Side-chain swaps in a nanobody against YafQ

The starting design is a 117-residue nanobody that sits mainly against helices of its target, the mRNA interferase YafQ from Lactobacillales.

Target sequence: MKIEQTPSFKRDFKKLKKKHYDMNELKKAVETLVVQDSQRLMTKYKDHALKGQWKGYRELHIEGDWLLIYKINHEAIILTLVRTGSHDELL

Starting nanobody: QLQLVESGGGLVQAGGSMRLSCAASGFIFSGFAGWHRQAPGKQRELVAKINAGGRTADDSVKGRFTISRDNTKNTVYLQMNSLKVEDTAVYYCAALVLDDFEIVLYWGQGTQVTVSS

Predicted starting complex, target first:
């Protein structure tokens, strides 16, 4: 699986790192996506499809109100990391 | 310089055992580490992984292959038992690494495993 990261995601990443978020928790969530551990995505990360303007995107909950918004292109086997941060800032 | 270096491959008789090593330099193994393999004419496939949820192995090698990590040596291992001819492949280790700006997937150069009948 190939990983792509949008410019918005990279800005979010840098912002959260400067705020001293535990970026290893984000890494663990991305690792779970890379291997497609469906049970862990559903149970620990509450992974689900988004609706409305976010149709075609998914979100998972890293911890607390910390979200990761992503997209998977199953045909090209590409994971695109789109946004990460608090619910109120992203949605 | 960030590197993953696999070692321990070679020729082994069917039914035998072998242990592969993957040493990291320039970063510390954490959370996820994985072993993949690529046989001639096939796609690279995940064989075993270790992460916060524990260890898992692909069904084709379950019960025969075990992944482990030695944090004191910054090294990940793949213990392979009851080897079969169909296990012949190049074995790669992989890790996700955080840098200042993004998450990066790193691969080693690979180590050849050849299982003879």
């Amino acid at each position: 699986m190939k990983i792509e990261q949008t410019p918005s995601f990279k800005r979010d990443f840098k912002k959260l790192k400067k705020k001293h978020y535990d970026m290893n928790e984000l890494k663990k969530a991305v690792e779970t996506l890379v291997v497609q551990d469906s049970q862990r995505l559903m149970t620990k990360y509450k992974d689900h499809a988004l609706k409305g303007q976010w149709k075609g995107y998914r979100e998972l909950h890293i911890e607390g109100d910390w979200l990761l918004i992503y997209k998977i292109n199953h045909e090209a086997i590409i994971l695109t990391l789109v946004r990460t941060g608090s619910h109120d800032e992203l949605l | 310089q960030l590197q993953l270096v696999e070692s321990g491959g070679g020729l082994v008789q069917a039914g035998g055992s072998m242990r592969l090593s993957c040493a990291a330099s320039g970063f510390i193994f954490s959370g996820f580490a994985g072993w993949h393999r690529q046989a001639p004419g096939k796609q690279r496939e995940l064989v075993a992984k270790i992460n916060a949820g524990g260890r898992t192995a692909d069904d084709s090698v379950k019960g025969r292959f075990t992944i482990s990590r030695d944090n004191t040596k910054n090294t990940v291992y793949l213990q392979m038992n009851s080897l079969k001819v169909e296990d012949t492949a190049v074995y790669y280790c992989a890790a996700l690494v955080l840098d200042d700006f993004e998450i990066v997937l790193y691969w080693g150069q690979g180590t050849q495993v050849t299982v003879s009948s």

Numbering is sequential along each chain. The binder's CDR3 loop lays Leu96, Leu98 and Ile103 on a largely hydrophobic patch, while its Asp100 and Glu102 pair with target lysines. Binder Phe32, Leu46 and Lys49 gather around target Val35. All structures and binding changes here are computed, not measured.

1. Binder Gly31 grazes target Glu31, Phe32 rests on target Glu31 and Val35, and Glu102 forms a salt bridge with target Lys10. What do G31Y, F32Y and E102G do together? Result: The mutant ranks about the same, so the starting design remains the current lead. Tyr31 gains packing against target Lys28 and Glu31, perhaps offsetting the lost salt bridge.

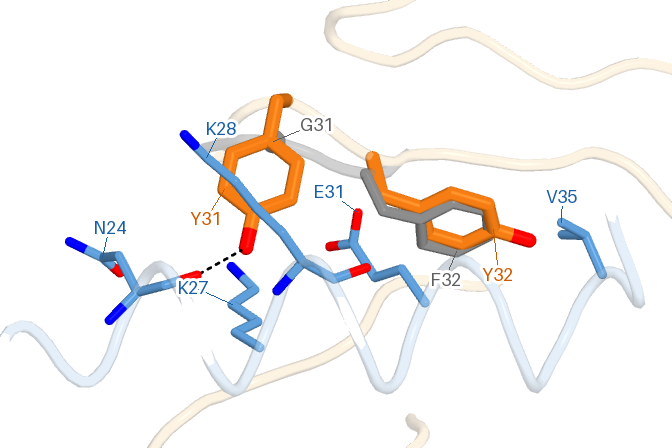
G31Y and F32Y near target Lys28, Glu31 and Val35, with old side chains gray, new ones orange and target residues blue. Each close-up shows one of several predicted models, with close polar atoms joined by dashes; the discussion ignores those that don't recur across predictions.

2. Binder Phe101 lies against target Lys14. How does F101D fare? Result: It is predicted to bind better and is kept. Asp101 only brushes the target, but binder Asp100 gains a backbone hydrogen bond to target Lys17. An acid probably suits this lysine-rich edge better than a phenyl ring.

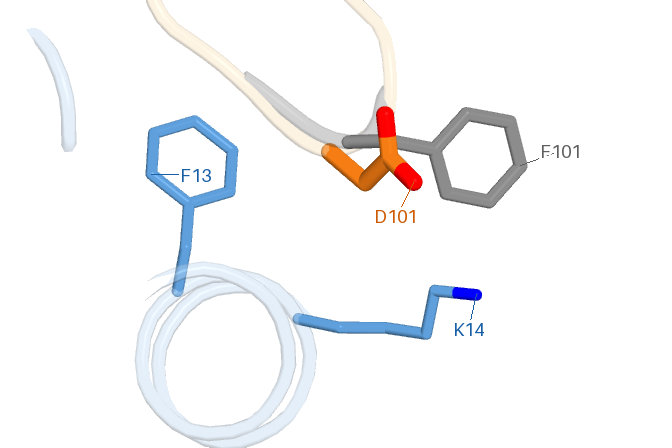
F101D beside target Phe13 and Lys14.

3. Binder Leu98 nestles among target Phe13, Met23, Asn24 and Lys27. What follows from L98T? Result: The mutant ranks far worse and is dropped. It cannot be placed reliably on the target, possibly because short, polar threonine leaves this site unfilled.

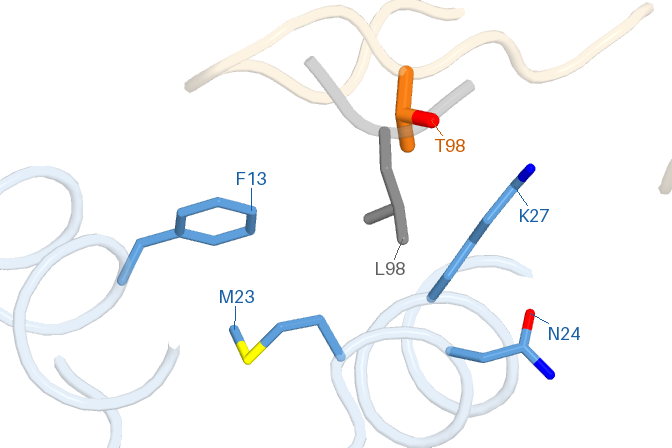
L98T among target Phe13, Met23, Asn24 and Lys27.

4. Binder Phe32 covers target Glu31 and Val35, Asp101 skims target Lys14, and Ile103 presses against target Phe13, Leu26 and Val30. What about F32H, D101Y and I103Y? Result: Predicted binding is far weaker, and the current lead stands. No dependable complex emerges. Tyr103 may crowd its site, though no swap can be blamed individually.

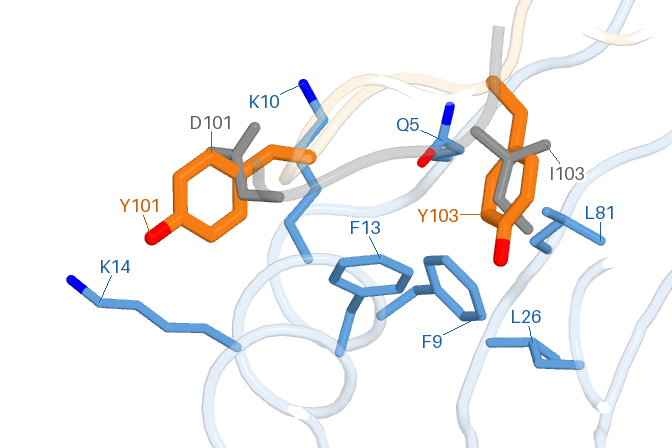
I103Y and D101Y near target Phe9, Phe13, Lys14 and Leu26.

5. Binder Gly31 and Phe32 adjoin target Glu31, with Phe32 also reaching Val35. How do G31Q and F32R compare? Result: The pair ranks far worse and is discarded. Its placement is uncertain, but charged arginine may be a poor partner for target Val35.

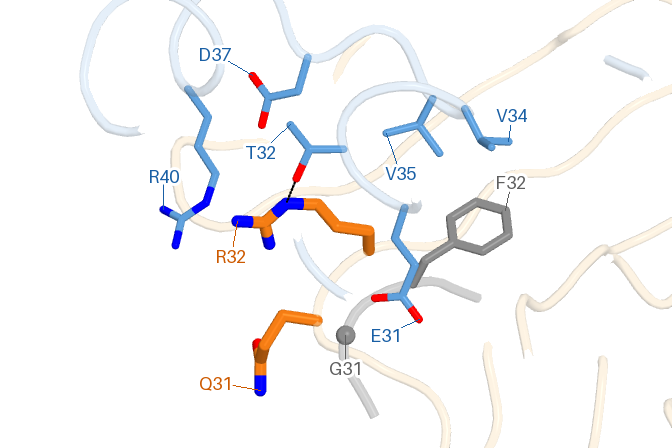
F32R and G31Q near target Glu31, Val35 and Arg40.

6. Binder Leu96 contacts target Lys27, Val30 and Glu31, while Glu102 pairs with target Lys10. What happens with L96V and E102G? Result: The predicted effect is positive, and both carry forward. Val96 retains packing on target Glu31 alone, and the Lys10 bridge disappears, so contacts do not explain the gain. Smaller residues may let CDR3 settle more comfortably.

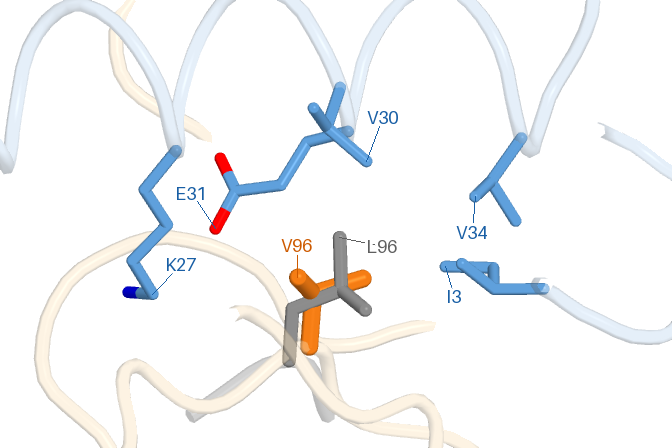
L96V near target Lys27, Val30, Glu31 and Val34.

7. Binder Asp99 lightly touches target Phe13 and Lys17. What does D99E change? Result: The mutant is predicted to bind more tightly and becomes the current lead. Glu99 stays peripheral, suggesting an indirect effect. Binder Ile103 and Leu105 gain packing on target Phe13 and Met1 respectively, and Asp100 recovers a backbone bond to target Lys17, although Asp101 loses a salt bridge to target Lys14.

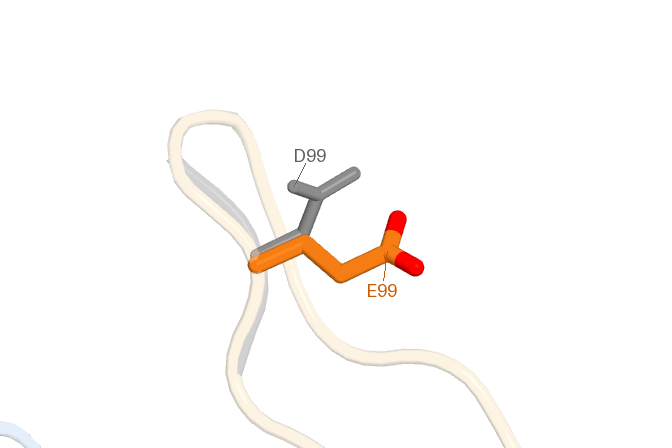
D99E, with no target residue close enough to draw.

8. Binder Glu99 and Asp101 skim target Phe13, while Ile103 occupies the hydrophobic patch. Where do E99R, D101P and I103L rank? Result: Predicted binding is essentially unchanged, and none is kept. Arg99 finds no steady partner, Pro101 meets target Lys10 and Lys14, and Leu103 still reaches target Leu26 and Val30. Gains and losses may cancel.

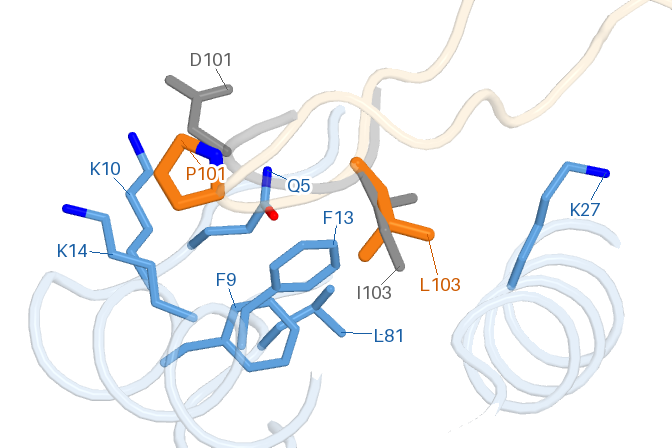
I103L and D101P near target Phe9, Lys10, Lys14 and Lys27.

9. Binder Phe32 rests on target Glu31 and Val35, and Lys49 now pairs with target Asp37. What comes of F32I and K49H? Result: The swaps are predicted to improve binding and are retained. Ile32 adds a backbone hydrogen bond to target Glu31 and packing on Thr32, while His49 trades the salt bridge for contact with target Val35. Together they may fit this helix more closely.

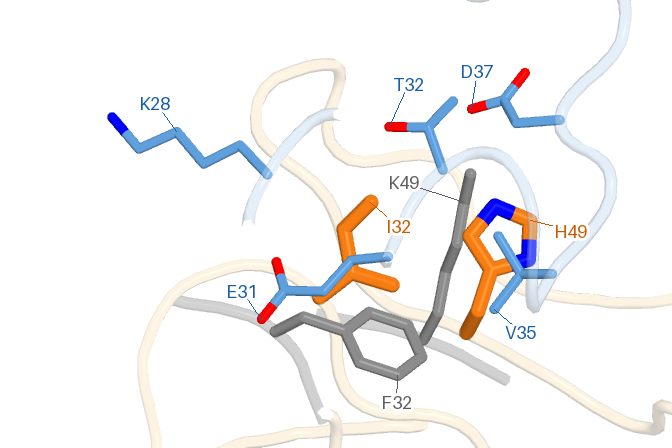
F32I and K49H near target Glu31, Thr32, Val35 and Asp37.

10. Binder Asp100 forms a salt bridge with target Lys17, and Ile103 contacts target Phe13, Leu26 and Val30. How do D100K and I103T fare? Result: The mutant ranks worse and is set aside. Lys100 loses the bridge, and Thr103 keeps only the backbone bond to target Gln5. Charge repulsion and lost hydrophobic packing could both contribute.

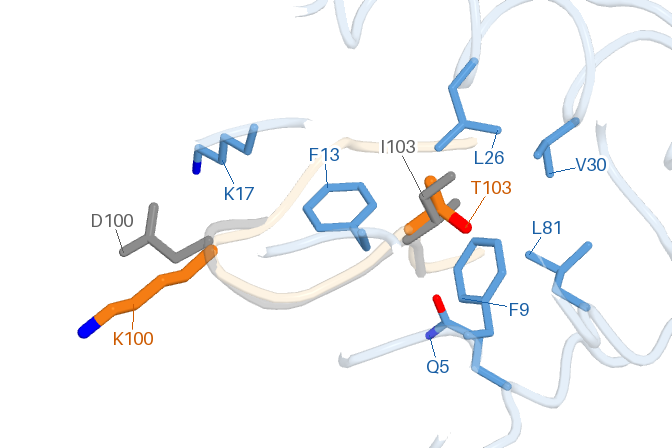
I103T and D100K near target Phe13, Lys17, Leu26 and Val30.

11. Binder Val96 sits against target Glu31 and Val34, while Asp101 grazes target Lys10 and Lys14. What do V96W and D101F do? Result: The predicted effect is strongly negative, so neither stays. No reliable placement is found. Tryptophan may be too bulky, and D101F undoes an earlier gain.

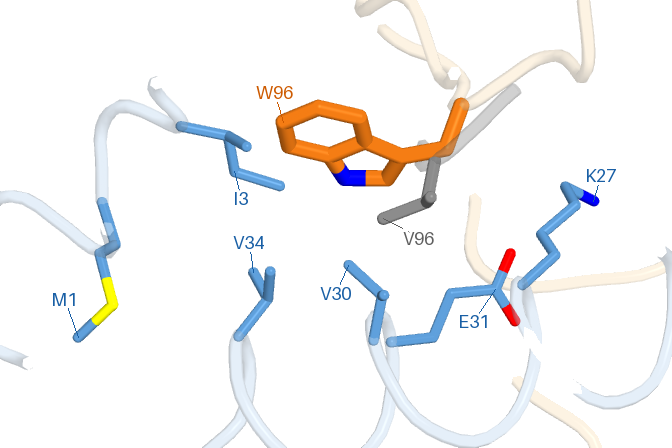
V96W near target Val30, Glu31 and Val34.

12. Binder His49 touches target Val35, and Val96 touches target Glu31 and Val34. What if H49K and V96L restore the starting residues? Result: The mutant is predicted to bind far worse and is dropped. Leu96 regains its old contacts, but Lys49 scarcely reaches the target, and binder Asp100 and Trp107 lose hydrogen bonds. The original residues may no longer suit the altered interface.

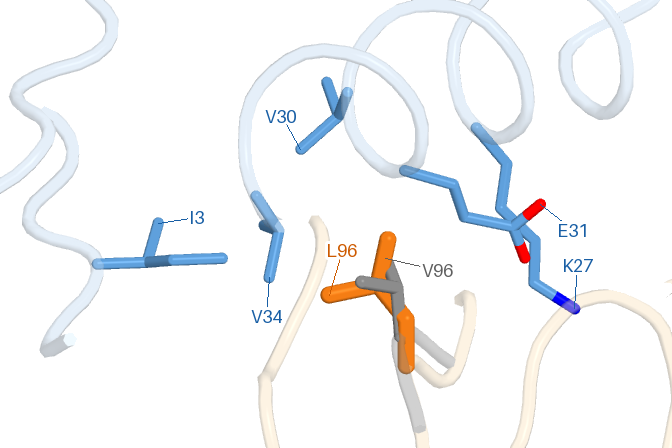
V96L near target Lys27, Val30 and Glu31.

13. Binder Ser30 hydrogen-bonds to target Lys27, Gly53 brushes target Arg40, and Ile103 fills the hydrophobic patch. What about S30R, G53I and I103M? Result: They are predicted to impair binding, leaving the current lead in place. Arg30 loses the bond, perhaps repelled by the lysine, while Met103 exchanges target Phe13 for Lys27. Ile53 remains marginal.

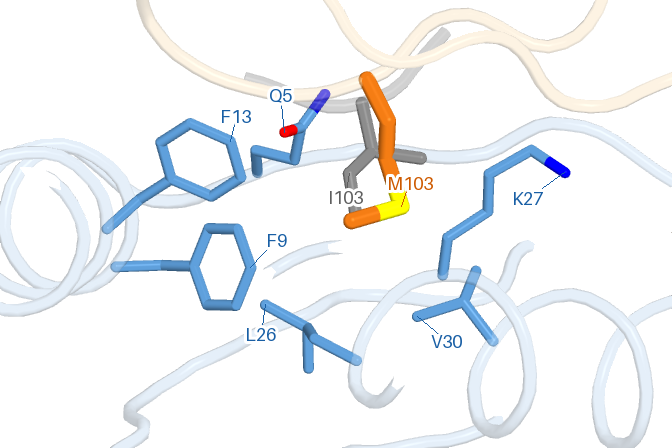
I103M near target Phe13, Leu26, Lys27 and Val30.

14. Binder Val97 grazes target Lys27, and Leu105 lies against target Met1, Ile3 and Val34. How do V97Q and L105Y compare? Result: The pair ranks worse and is not kept. Both positions keep their partners, but binder Ile103 loses target Phe13, and binder Trp107 loses its bond to target Met1. The ring may displace its neighbors.

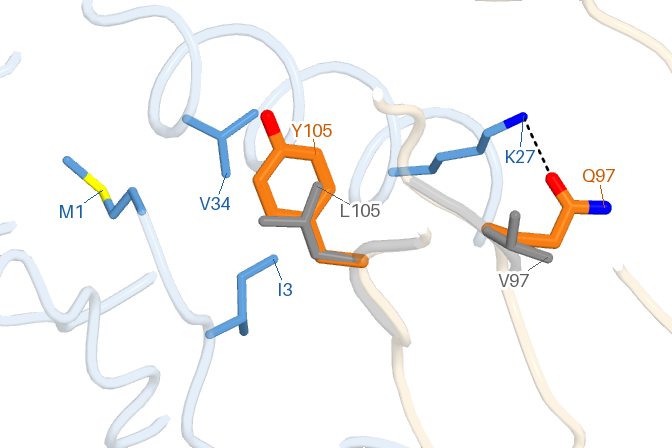
L105Y and V97Q near target Met1, Ile3, Lys27 and Val34.

15. With binder Leu105 still against target Met1, Ile3 and Val34, what does L105W do alone? Result: The mutant is predicted to bind more weakly, so leucine stays. Trp105 hydrogen-bonds to the backbone of target Met1, but binder Ser30, Gln43 and Leu46 lose contacts. Its bulk may shift the whole nanobody.

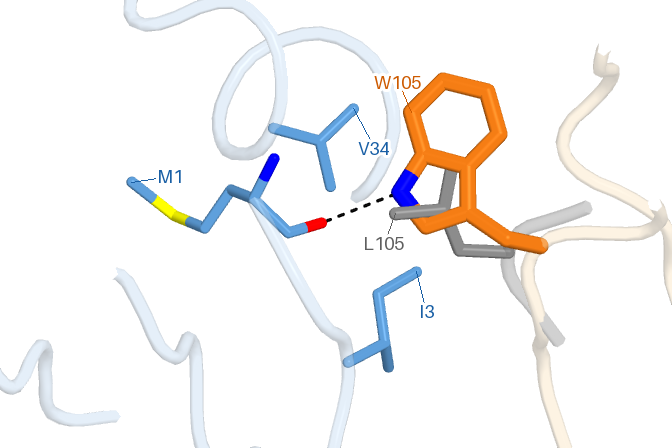
L105W beside target Met1, Ile3 and Val34.

16. Binder Ser30 and Asn51 hydrogen-bond to target Lys27 and Asp37 respectively, and Gly102 skims target Gln5 and Phe13. What follows from S30V, N51K and G102M? Result: The predicted effect is negative, and all are dropped. Both bonds vanish, Met102 adds little, and binder Ile32 loses target Glu31. Valine lacks serine's hydroxyl, and target Arg40 may repel Lys51.

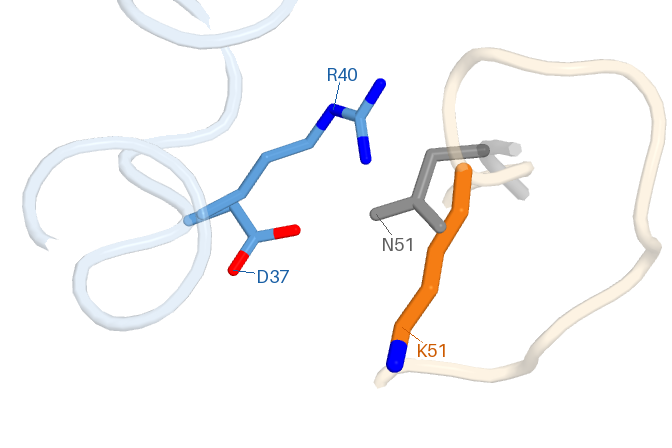
N51K beside target Asp37 and Arg40.

17. Binder Ser30 and Asn51 bond to target Lys27 and Asp37 as before, while Ala57 has no steady partner. What happens with S30D, N51D and A57Y? Result: The mutant ranks better and becomes the current lead. Asp30 and Asp51 form salt bridges with target Lys27 and Arg40 respectively, and binder His49 gains a hydrogen bond to target Asp37. Tyr57 makes no lasting contact, so charge pairing is the likelier cause, though no swap is tested alone.

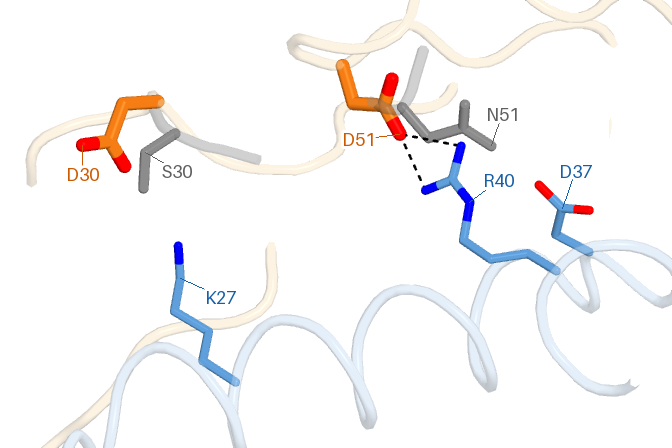
N51D and S30D near target Lys27, Asp37 and Arg40.

The best design overall carries S30D, F32I, K49H, N51D, A57Y, L96V, D99E, F101D and E102G. It is predicted to bind far better than the start, with a confidently modelled interface.

Final nanobody: QLQLVESGGGLVQAGGSMRLSCAASGFIFDGIAGWHRQAPGKQRELVAHIDAGGRTYDDSVKGRFTISRDNTKNTVYLQMNSLKVEDTAVYYCAAVVLEDDGIVLYWGQGTQVTVSS

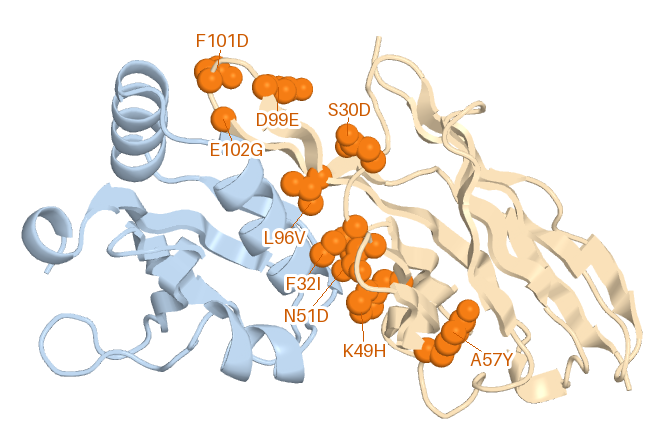
The final complex, with the target pale blue, the binder pale orange and side chains that differ from the start as orange spheres.

The predictions favor a binder with a medium-sized aliphatic core: Val96, Leu98, Ile103 and Leu105 on the patch around target Phe13, Val30 and Val34. Beside it, binder Ile32, Leu46 and His49 surround target Val35. At the rim, they favor acids at binder positions 30, 51 and 100, facing target Lys27, Arg40 and Lys17, along with the loosely contacting Glu99 and Asp101.

They disfavor threonine at binder position 98 and large aromatic rings at 105. On the weaker evidence of combined swaps, they also disfavor extra bulk at 96, threonine or tyrosine at 103, and positive charge at 30, 32, 51 or 100.